The binder, a nanobody, covered a surface of pimeloyl-ACP methyl ester carboxylesterase formed mostly by loops, some rich in proline, together with part of a helix. All structures and binding effects described here were inferred by computation, and none was observed experimentally.

Target sequence: MDDLRSVDVGEVRLAYRVAGDPKSPPLILLHGVGSDGSSWNPVVPGLAREWRVYVPDLRGFGRSDWPGRYSFELMATDLLGFLDALGLDRVVLTGHSMGGVVSYLLALDHPDRVSALVLVETPPPLPQRRPEPQRPDGQDGPLGFDWPVRPAIVGQVNRPDPCWWQRLAEITAPTLVVAGGPASPFSQKEIDAMAARLPAGQLVTIAVGHGVHKEAPEEFVSVVRRFLAGVRPG

Starting binder: QWQLVESGGGLVQAGGSLRLSCTASGFTVSMHSIGWYRQTAGNEREWVAIIHSDGDTNYADSVKGRFTISRDNAKNTVYLQMNSLKPEDTAVYYCAAIDYWDDDISWGQGTPVTVSS

This is the structural model for those sequences.
């Protein structure tokens, strides 16, 4: 993966890394709330064989700006700005958890920018009961993320916009839903229901829990490459 | 910092029962997903059971109906009740605190269980 780059996407600057042939079609990897773009490192080499892979840190994480205001909608706006600033017309979006929600929101609002979705352990937009996050004991110094992002995002996971569930049927892009199985904190029945609401949805279970791409990187790459082989570049 | 201490392992005859305990310090077990895993020599750790913050539970197929995970919030402890034990249940058993918002997993030191035929 190349050296760290940055780009102004409107309200914030996002840090990102890129791998793969510049002539290959673009694929974006979006991390979850507990990490940054580096969480994708185990899978980047396998995906970069066929894709130009972009791995940004979302607002409030890693080397991107920490503006103090966080929501899935703000992150989706940042992602649109990222595509515009880099001249990326249509992309594959692959998102883990928080990054999956950001991905499908972009696909709802800007379907012409999304050629396919991969939603990895993505919370269905149904009420959840995740506990309010506790700031770790003894950590008064800088974290790898801006702490306020955590309660903001957990709050939206627990109380999603009720329209998002209804609107999943509007997403026509081919979509692979990757479920983590019984060890996941999210209902596998609700994830199945989410996949069924997507008109072009497919479901695969890699039963290693929530951190699929970290715990089973080779199986993840194999499954995603198989799915993407059926998607026409465009 | 976060610590998990397993106890209750030992030697038991096939068909017998054991209760494993996982006591946490430095964090509250009801605020996280707490799982039990097991490992035999030369193999990867195998997920066994999990209890989520909302109290929902799930089990690996190999232990359904025989094992029960539970939580005592007052003692900050998670239990694995293992009934109808088989020789193939022989392993070192670990508890783990799983923060699904972070990729970090906090592991205990493990408690060995041997089931003799």
């Amino acid at each position: 993966m190349d050296d760290l780059r940055s780009v102004d996407v409107g309200e914030v600057r996002l840090a990102y890394r890129v791998a793969g042939d510049p002539k290959s079609p673009p694929l974006i990897l979006l991390h979850g709330v507990g990490s940054d773009g580096s969480s994708w490192n185990p899978v980047v080499p396998g995906l970069a064989r066929e894709w130009r892979v972009y791995v940004p840190d979302l607002r409030g994480f890693g080397r991107s700006d920490w503006p103090g205001r966080y929501s899935f909608e703000l992150m989706a706006t940042d992602l649109l700005g990222f595509l515009d600033a880099l001249g990326l017309d249509r992309v594959v979006l692959t998102g883990h958890s928080m990054g999956g929600v950001v991905s499908y929101l972009l696909a709802l609002d800007h379907p012409d920018r999304v050629s396919a979705l991969v939603l990895v352990e993505t919370p269905p937009p149904l009420p959840q009961r995740r506990p309010e996050p506790q700031r770790p004991d003894g950590q008064d110094g800088p974290l790898g993320f801006d702490w306020p992002v955590r309660p903001a995002i957990v709050g939206q996971v627990n109380r999603p916009d009720p329209c998002w569930w209804q609107r999943l049927a509007e997403i026509t892009a081919p979509t692979l839903v990757v479920a983590g199985g019984p060890a996941s904190p999210f209902s596998q029945k609700e994830i199945d229901a989410m996949a069924a609401r997507l008109p072009a949805g497919q479901l695969v279970t890699i039963a290693v829990g929530h951190g699929v791409h970290k715990e089973a990187p080779e199986e993840f790459v194999s499954v995603v490459r198989r799915f993407l082989a059926g998607v026409r570049p465009g | 910092q976060w610590q998990l201490v397993e106890s209750g392992g030992g030697l038991v005859q096939a068909g017998g029962s054991l209760r494993l305990s996982c006591t946490a310090s430095g964090f509250t077990v009801s605020m996280h997903s707490i799982g039990w895993y097991r490992q035999t020599a030369g193999n990867e750790r195998e997920w066994v059971a999990i209890i989520h913050s909302d109290g929902d539970t799930n089990y690996a197929d190999s232990v359904k109906g025989r094992f029960t995970i539970s939580r005592d919030n007052a003692k900050n402890t998670v239990y694995l009740q293992m009934n109808s034990l088989k020789p193939e249940d022989t392993a070192v058993y670990y508890c783990a605190a799983i923060d699904y918002w972070d990729d970090d997993i906090s592991w205990g030191q493990g408690t060995p269980v041997t089931v003799s035929s």

Residues are numbered sequentially along each chain, without an antibody numbering scheme. At the outset, CDR1 met target Pro131, while CDR2 and framework Trp47 lay along the target loop from Pro182 to Pro185. CDR3 reached target residues including Val33, Arg150 and His210.

## Mutant 1: p.Ile98Phe

Binder Ile98, in CDR3, had no persistent contact with the target. The predicted consequence of p.Ile98Phe for complex formation was a gain, and the mutant became the incumbent, the best design so far. The new ring only grazed target Val208. Elsewhere, binder Met31 gained contact with target Pro133 and binder Asp103 hydrogen-bonded to target Ser35, while binder Tyr100 lost its hydrogen bond to the target Ala183 backbone. The benefit may therefore have been indirect.

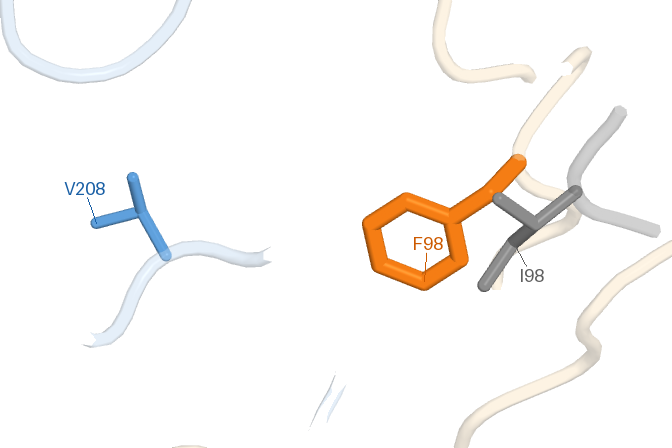
p.Ile98Phe beside target Val208, with the old side chain gray, the new one orange and the target blue. These views use one predicted model apiece and draw its polar contacts as dashes; some don't hold up in repeat predictions, and the text doesn't count them.

## Mutant 2: p.His32Tyr

Binder His32, in CDR1, lacked a stable partner on the target. In the model, p.His32Tyr disfavored binding, and it was set aside. The mutant could not be placed reliably, so no contacts explained the loss.

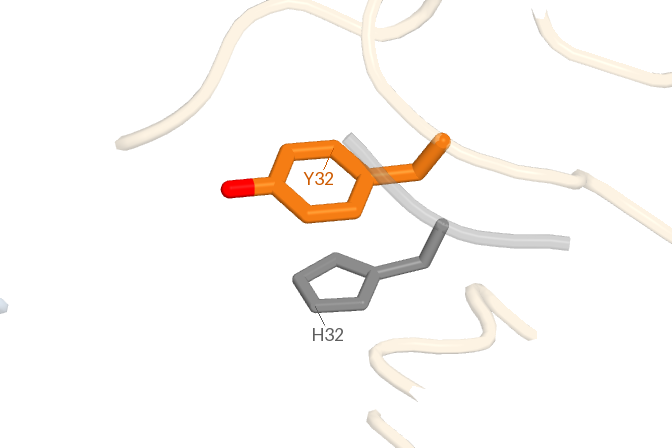
p.His32Tyr, with no target residue near enough to draw.

## Mutant 3: p.Tyr100Ala

Binder Tyr100, in CDR3, rested against target Pro185, Phe186 and His210. With p.Tyr100Ala, the binder was expected to bind less avidly, so tyrosine stayed. No dependable pose emerged, but a methyl group probably could not replace the ring's broad contact with these cyclic side chains.

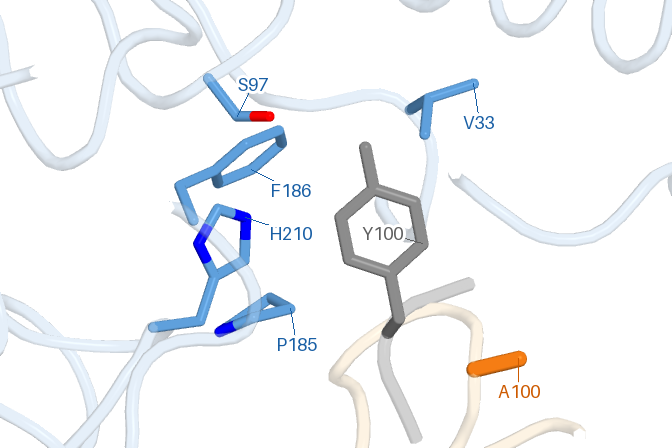
p.Tyr100Ala with target Val33, Ser97, Pro185, Phe186 and His210.

## Mutant 4: p.Ile105Phe

Binder Ile105, in CDR3, lay against target Glu215. The prediction classified p.Ile105Phe as strongly affinity-enhancing, and it was carried forward. Phe105 only brushed target Ala183 and Pro185, but the binder shifted, bringing its Phe98 against target Pro185, Phe186 and His210. Binder Met31 left target Pro133 and Gln134, and binder Ile50 loosened from target Ala183. The large gain plausibly owed more to the reseating of Phe98 than to the new ring's own contacts.

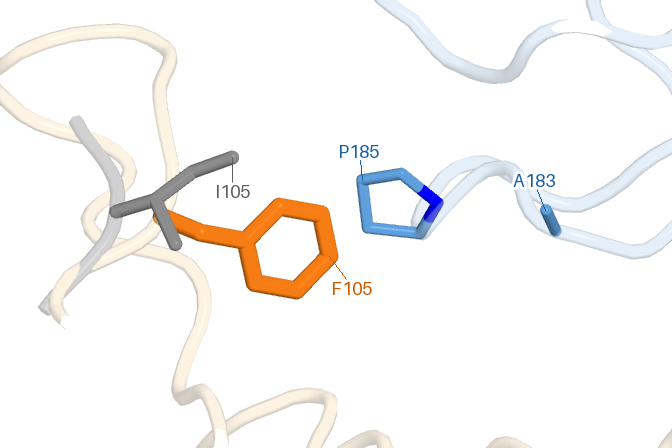
p.Ile105Phe near target Ala183 and Pro185, with the previous binder superimposed on the new pose.

## Mutant 5: p.His32Tyr

In the shifted incumbent, binder His32 touched target Pro131. Applied to this binder, p.His32Tyr was predicted to be neutral for binding, and histidine was retained. Tyrosine met the same proline, suggesting that either ring could serve. The effect of this mutation thus depended on its background.

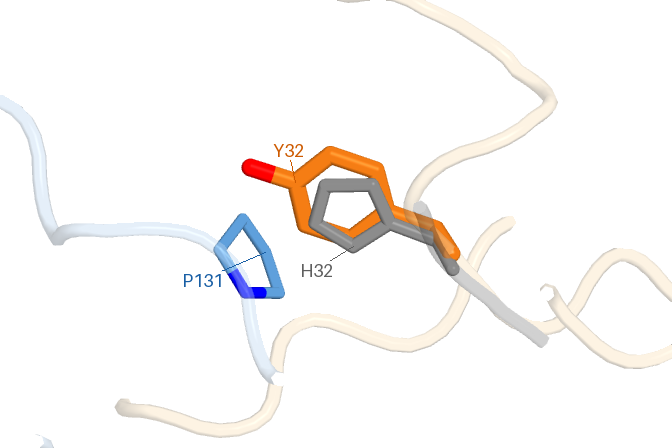
p.His32Tyr beside target Pro131.

## Mutant 6: p.Asp103Leu

Binder Asp103, in CDR3, contacted target Val33 and His210 and hydrogen-bonded to target Ser97 and His210. For complex formation, p.Asp103Leu brought a computed loss, and the incumbent stood. Leucine preserved the packing but made neither hydrogen bond, which suggested that this site rewarded a polar acceptor as well as steric fit.

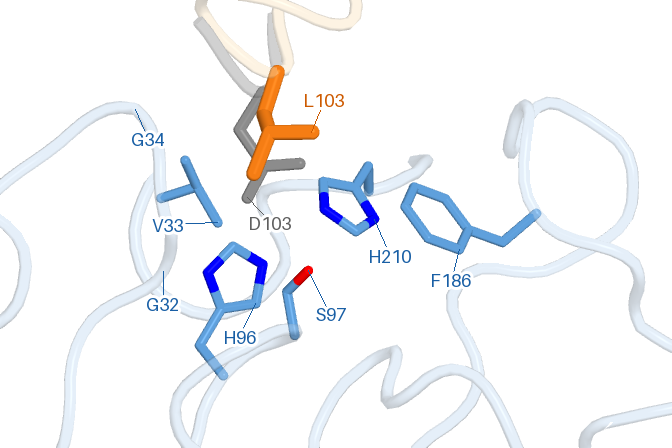
p.Asp103Leu among target residues including Val33, His96, Ser97 and His210.

## Mutant 7: p.Ile50Pro

Binder Ile50 lightly touched the target loop from Pro182 to Pro185. Within CDR2, p.Ile50Pro strongly disfavored predicted binding and was discarded. Proline grazed only target Pro182 and Ala183, and binder His52 lost contact with target Pro185. Shorter reach may have been responsible, perhaps compounded by proline's constraint on the backbone.

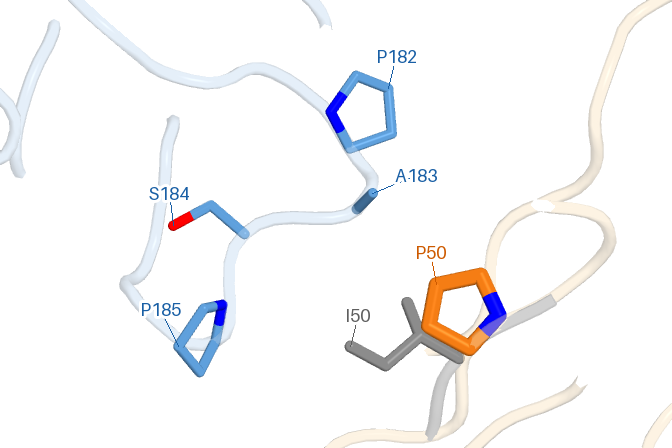
p.Ile50Pro facing target Pro182, Ala183, Ser184 and Pro185.

## Mutant 8: p.Asp56Arg

Binder Asp56, in CDR2, made no lasting target contact. With p.Asp56Arg, the modelled binder held the target less avidly, so aspartate remained. Arginine just reached target Ser187. Repulsion from nearby target Lys189 was a possible cause, although the contacts did not establish it.

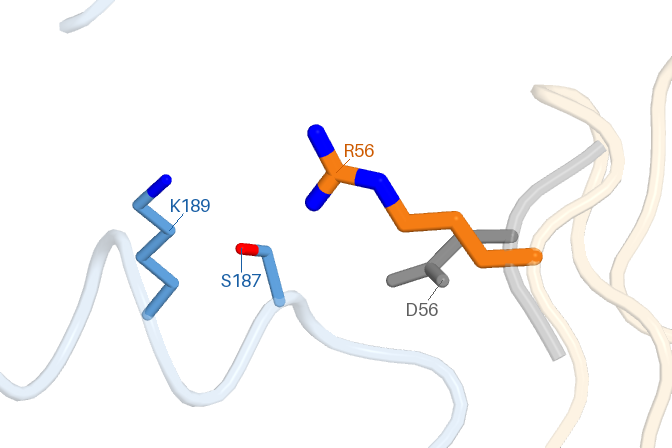
p.Asp56Arg near target Ser187 and Lys189.

## Mutant 9: p.Phe98Tyr

Binder Phe98 sat against target Pro185, Phe186 and His210. The computed classification of p.Phe98Tyr was affinity-reducing, and phenylalanine was kept. Tyrosine retained the first two contacts but lost the third. Binder Asp103 also lost its packing against target His210 and its hydrogen bond to target Ser97, and binder Tyr100 left target Pro131. The added hydroxyl apparently fitted poorly and disturbed its neighbors.

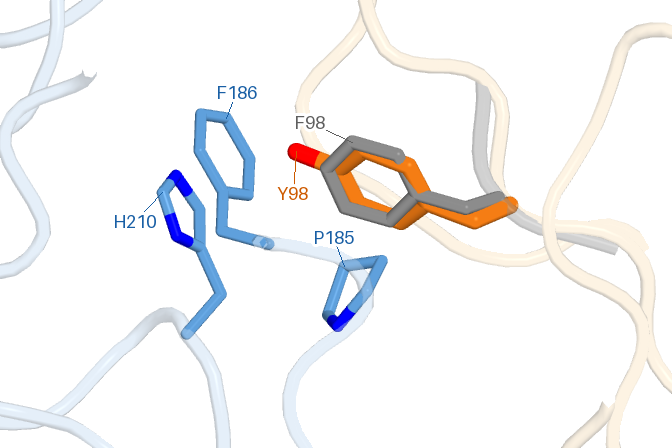
p.Phe98Tyr with target Pro185, Phe186 and His210.

## Mutant 10: p.His52Ser

Binder His52, in CDR2, leaned on target Pro185. Applied to the incumbent, p.His52Ser was predicted to leave binding about the same and was not adopted. Serine made no sustained contact, implying that histidine had contributed little on balance.

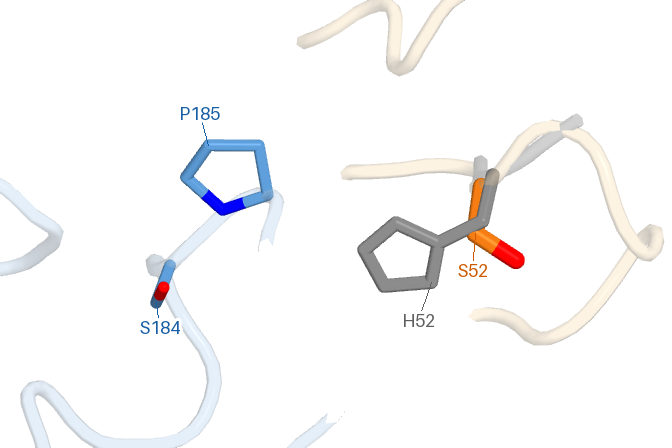
p.His52Ser near target Ser184 and Pro185.

## Mutant 11: p.Ser33Val

Binder Ser33, in CDR1, touched target Pro185 and hydrogen-bonded to its backbone. For modelled complex formation, p.Ser33Val made no appreciable difference, and serine stayed. Valine kept the contact without the hydrogen bond, and its extra nonpolar surface may have compensated.

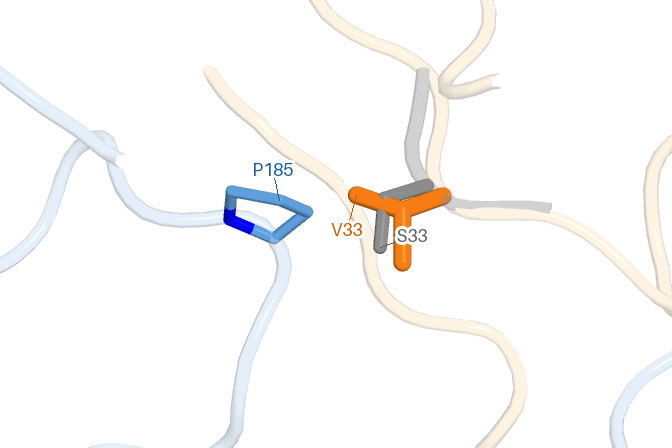
p.Ser33Val beside target Pro185.

## Mutant 12: p.Ile50Val

Binder Ile50 still skimmed target Pro182 through Pro185. At this site, p.Ile50Val was calculated to disfavor binding sharply, leaving the incumbent unchanged. Valine brushed only target Pro182, and binder Asp103 lost its hydrogen bond to target Ser97. As with proline, reduced reach accompanied a large loss, suggesting that isoleucine's light contacts helped position the binder.

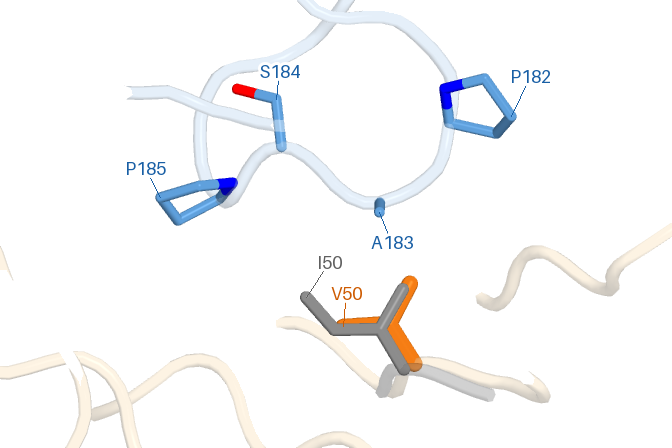
p.Ile50Val facing target Pro182, Ala183, Ser184 and Pro185.

## Mutant 13: p.His52Glu

Binder His52 remained against target Pro185. With p.His52Glu, the binder was expected to bind far less avidly, and the mutation was dropped. Glutamate kept the proline contact, so lost packing did not explain the result. Placing a charge against this nonpolar ring may have carried a heavy desolvation cost.

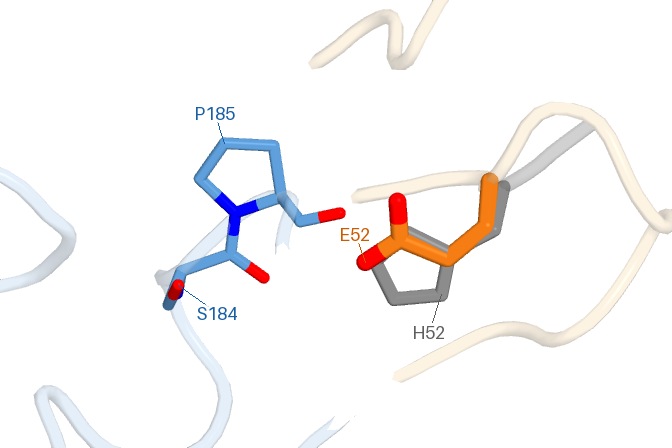
p.His52Glu near target Ser184 and Pro185.

## Mutant 14: p.His52Leu

The partner of binder His52 was again target Pro185. The prediction classified p.His52Leu as affinity-enhancing, and this mutant became the incumbent. Leucine contacted target Pro185 and Ser187. Binder Ile50 settled against target Pro185, binder Trp101 met target Val33, and binder Asp56 formed a salt bridge with target Lys189. In exchange, binder Tyr100 left target Pro131, and binder Trp101 and Asp103 lost hydrogen bonds to target Arg150 and Ser97, respectively. An aliphatic side chain probably suited the proline surface better than histidine, serine or glutamate.

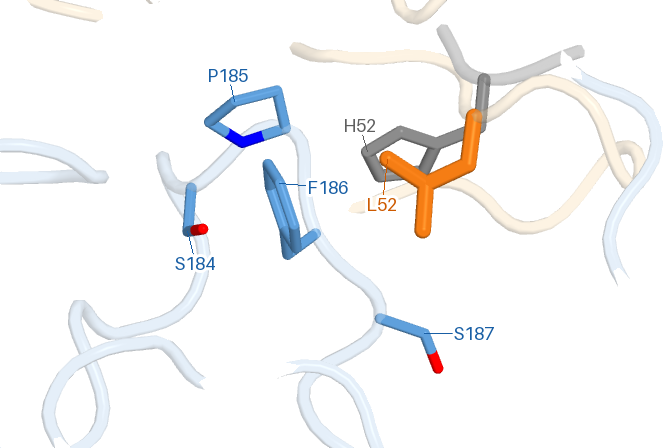
p.His52Leu with target Ser184, Pro185, Phe186 and Ser187.

## Resulting design and target preferences

The best design carried p.His52Leu + p.Ile98Phe + p.Ile105Phe. Its interface was modelled with confidence, and its predicted binding was far better than that of the starting binder.

Final binder: QWQLVESGGGLVQAGGSLRLSCTASGFTVSMHSIGWYRQTAGNEREWVAIILSDGDTNYADSVKGRFTISRDNAKNTVYLQMNSLKPEDTAVYYCAAFDYWDDDFSWGQGTPVTVSS

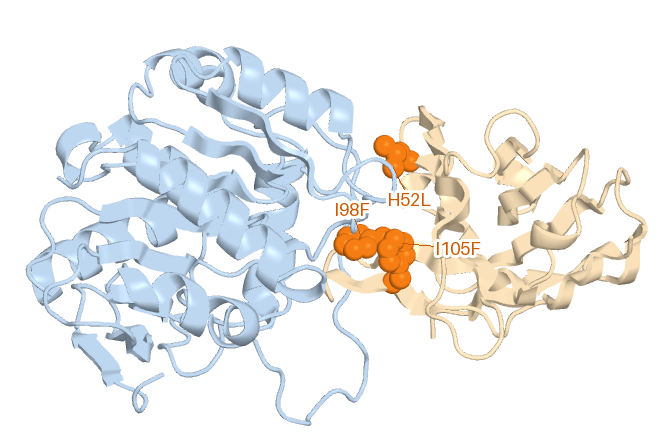
The final complex, with the target pale blue, the binder pale orange and the mutated side chains as orange spheres.

The predictions favored a largely nonpolar enclosure around target Pro185, formed by binder Ile50, Leu52, Phe98 and Phe105. They also favored keeping aromatic binder Tyr100, which finally lay against target Arg130 and Phe186, and the binder aspartates at 56 and 103, which paired with target Lys189 and His210. Binder Trp47 and Asn58 held target Pro182, while binder Trp101 and Asp102 engaged the target helix at Arg150, although these four positions were never varied.

Binder positions 32 and 33 tolerated tyrosine and valine once the pose had shifted. The predictions argued against shortening binder residues 50 or 100, and against placing glutamate at 52, arginine at 56, a ring hydroxyl at 98 or a nonpolar side chain at 103.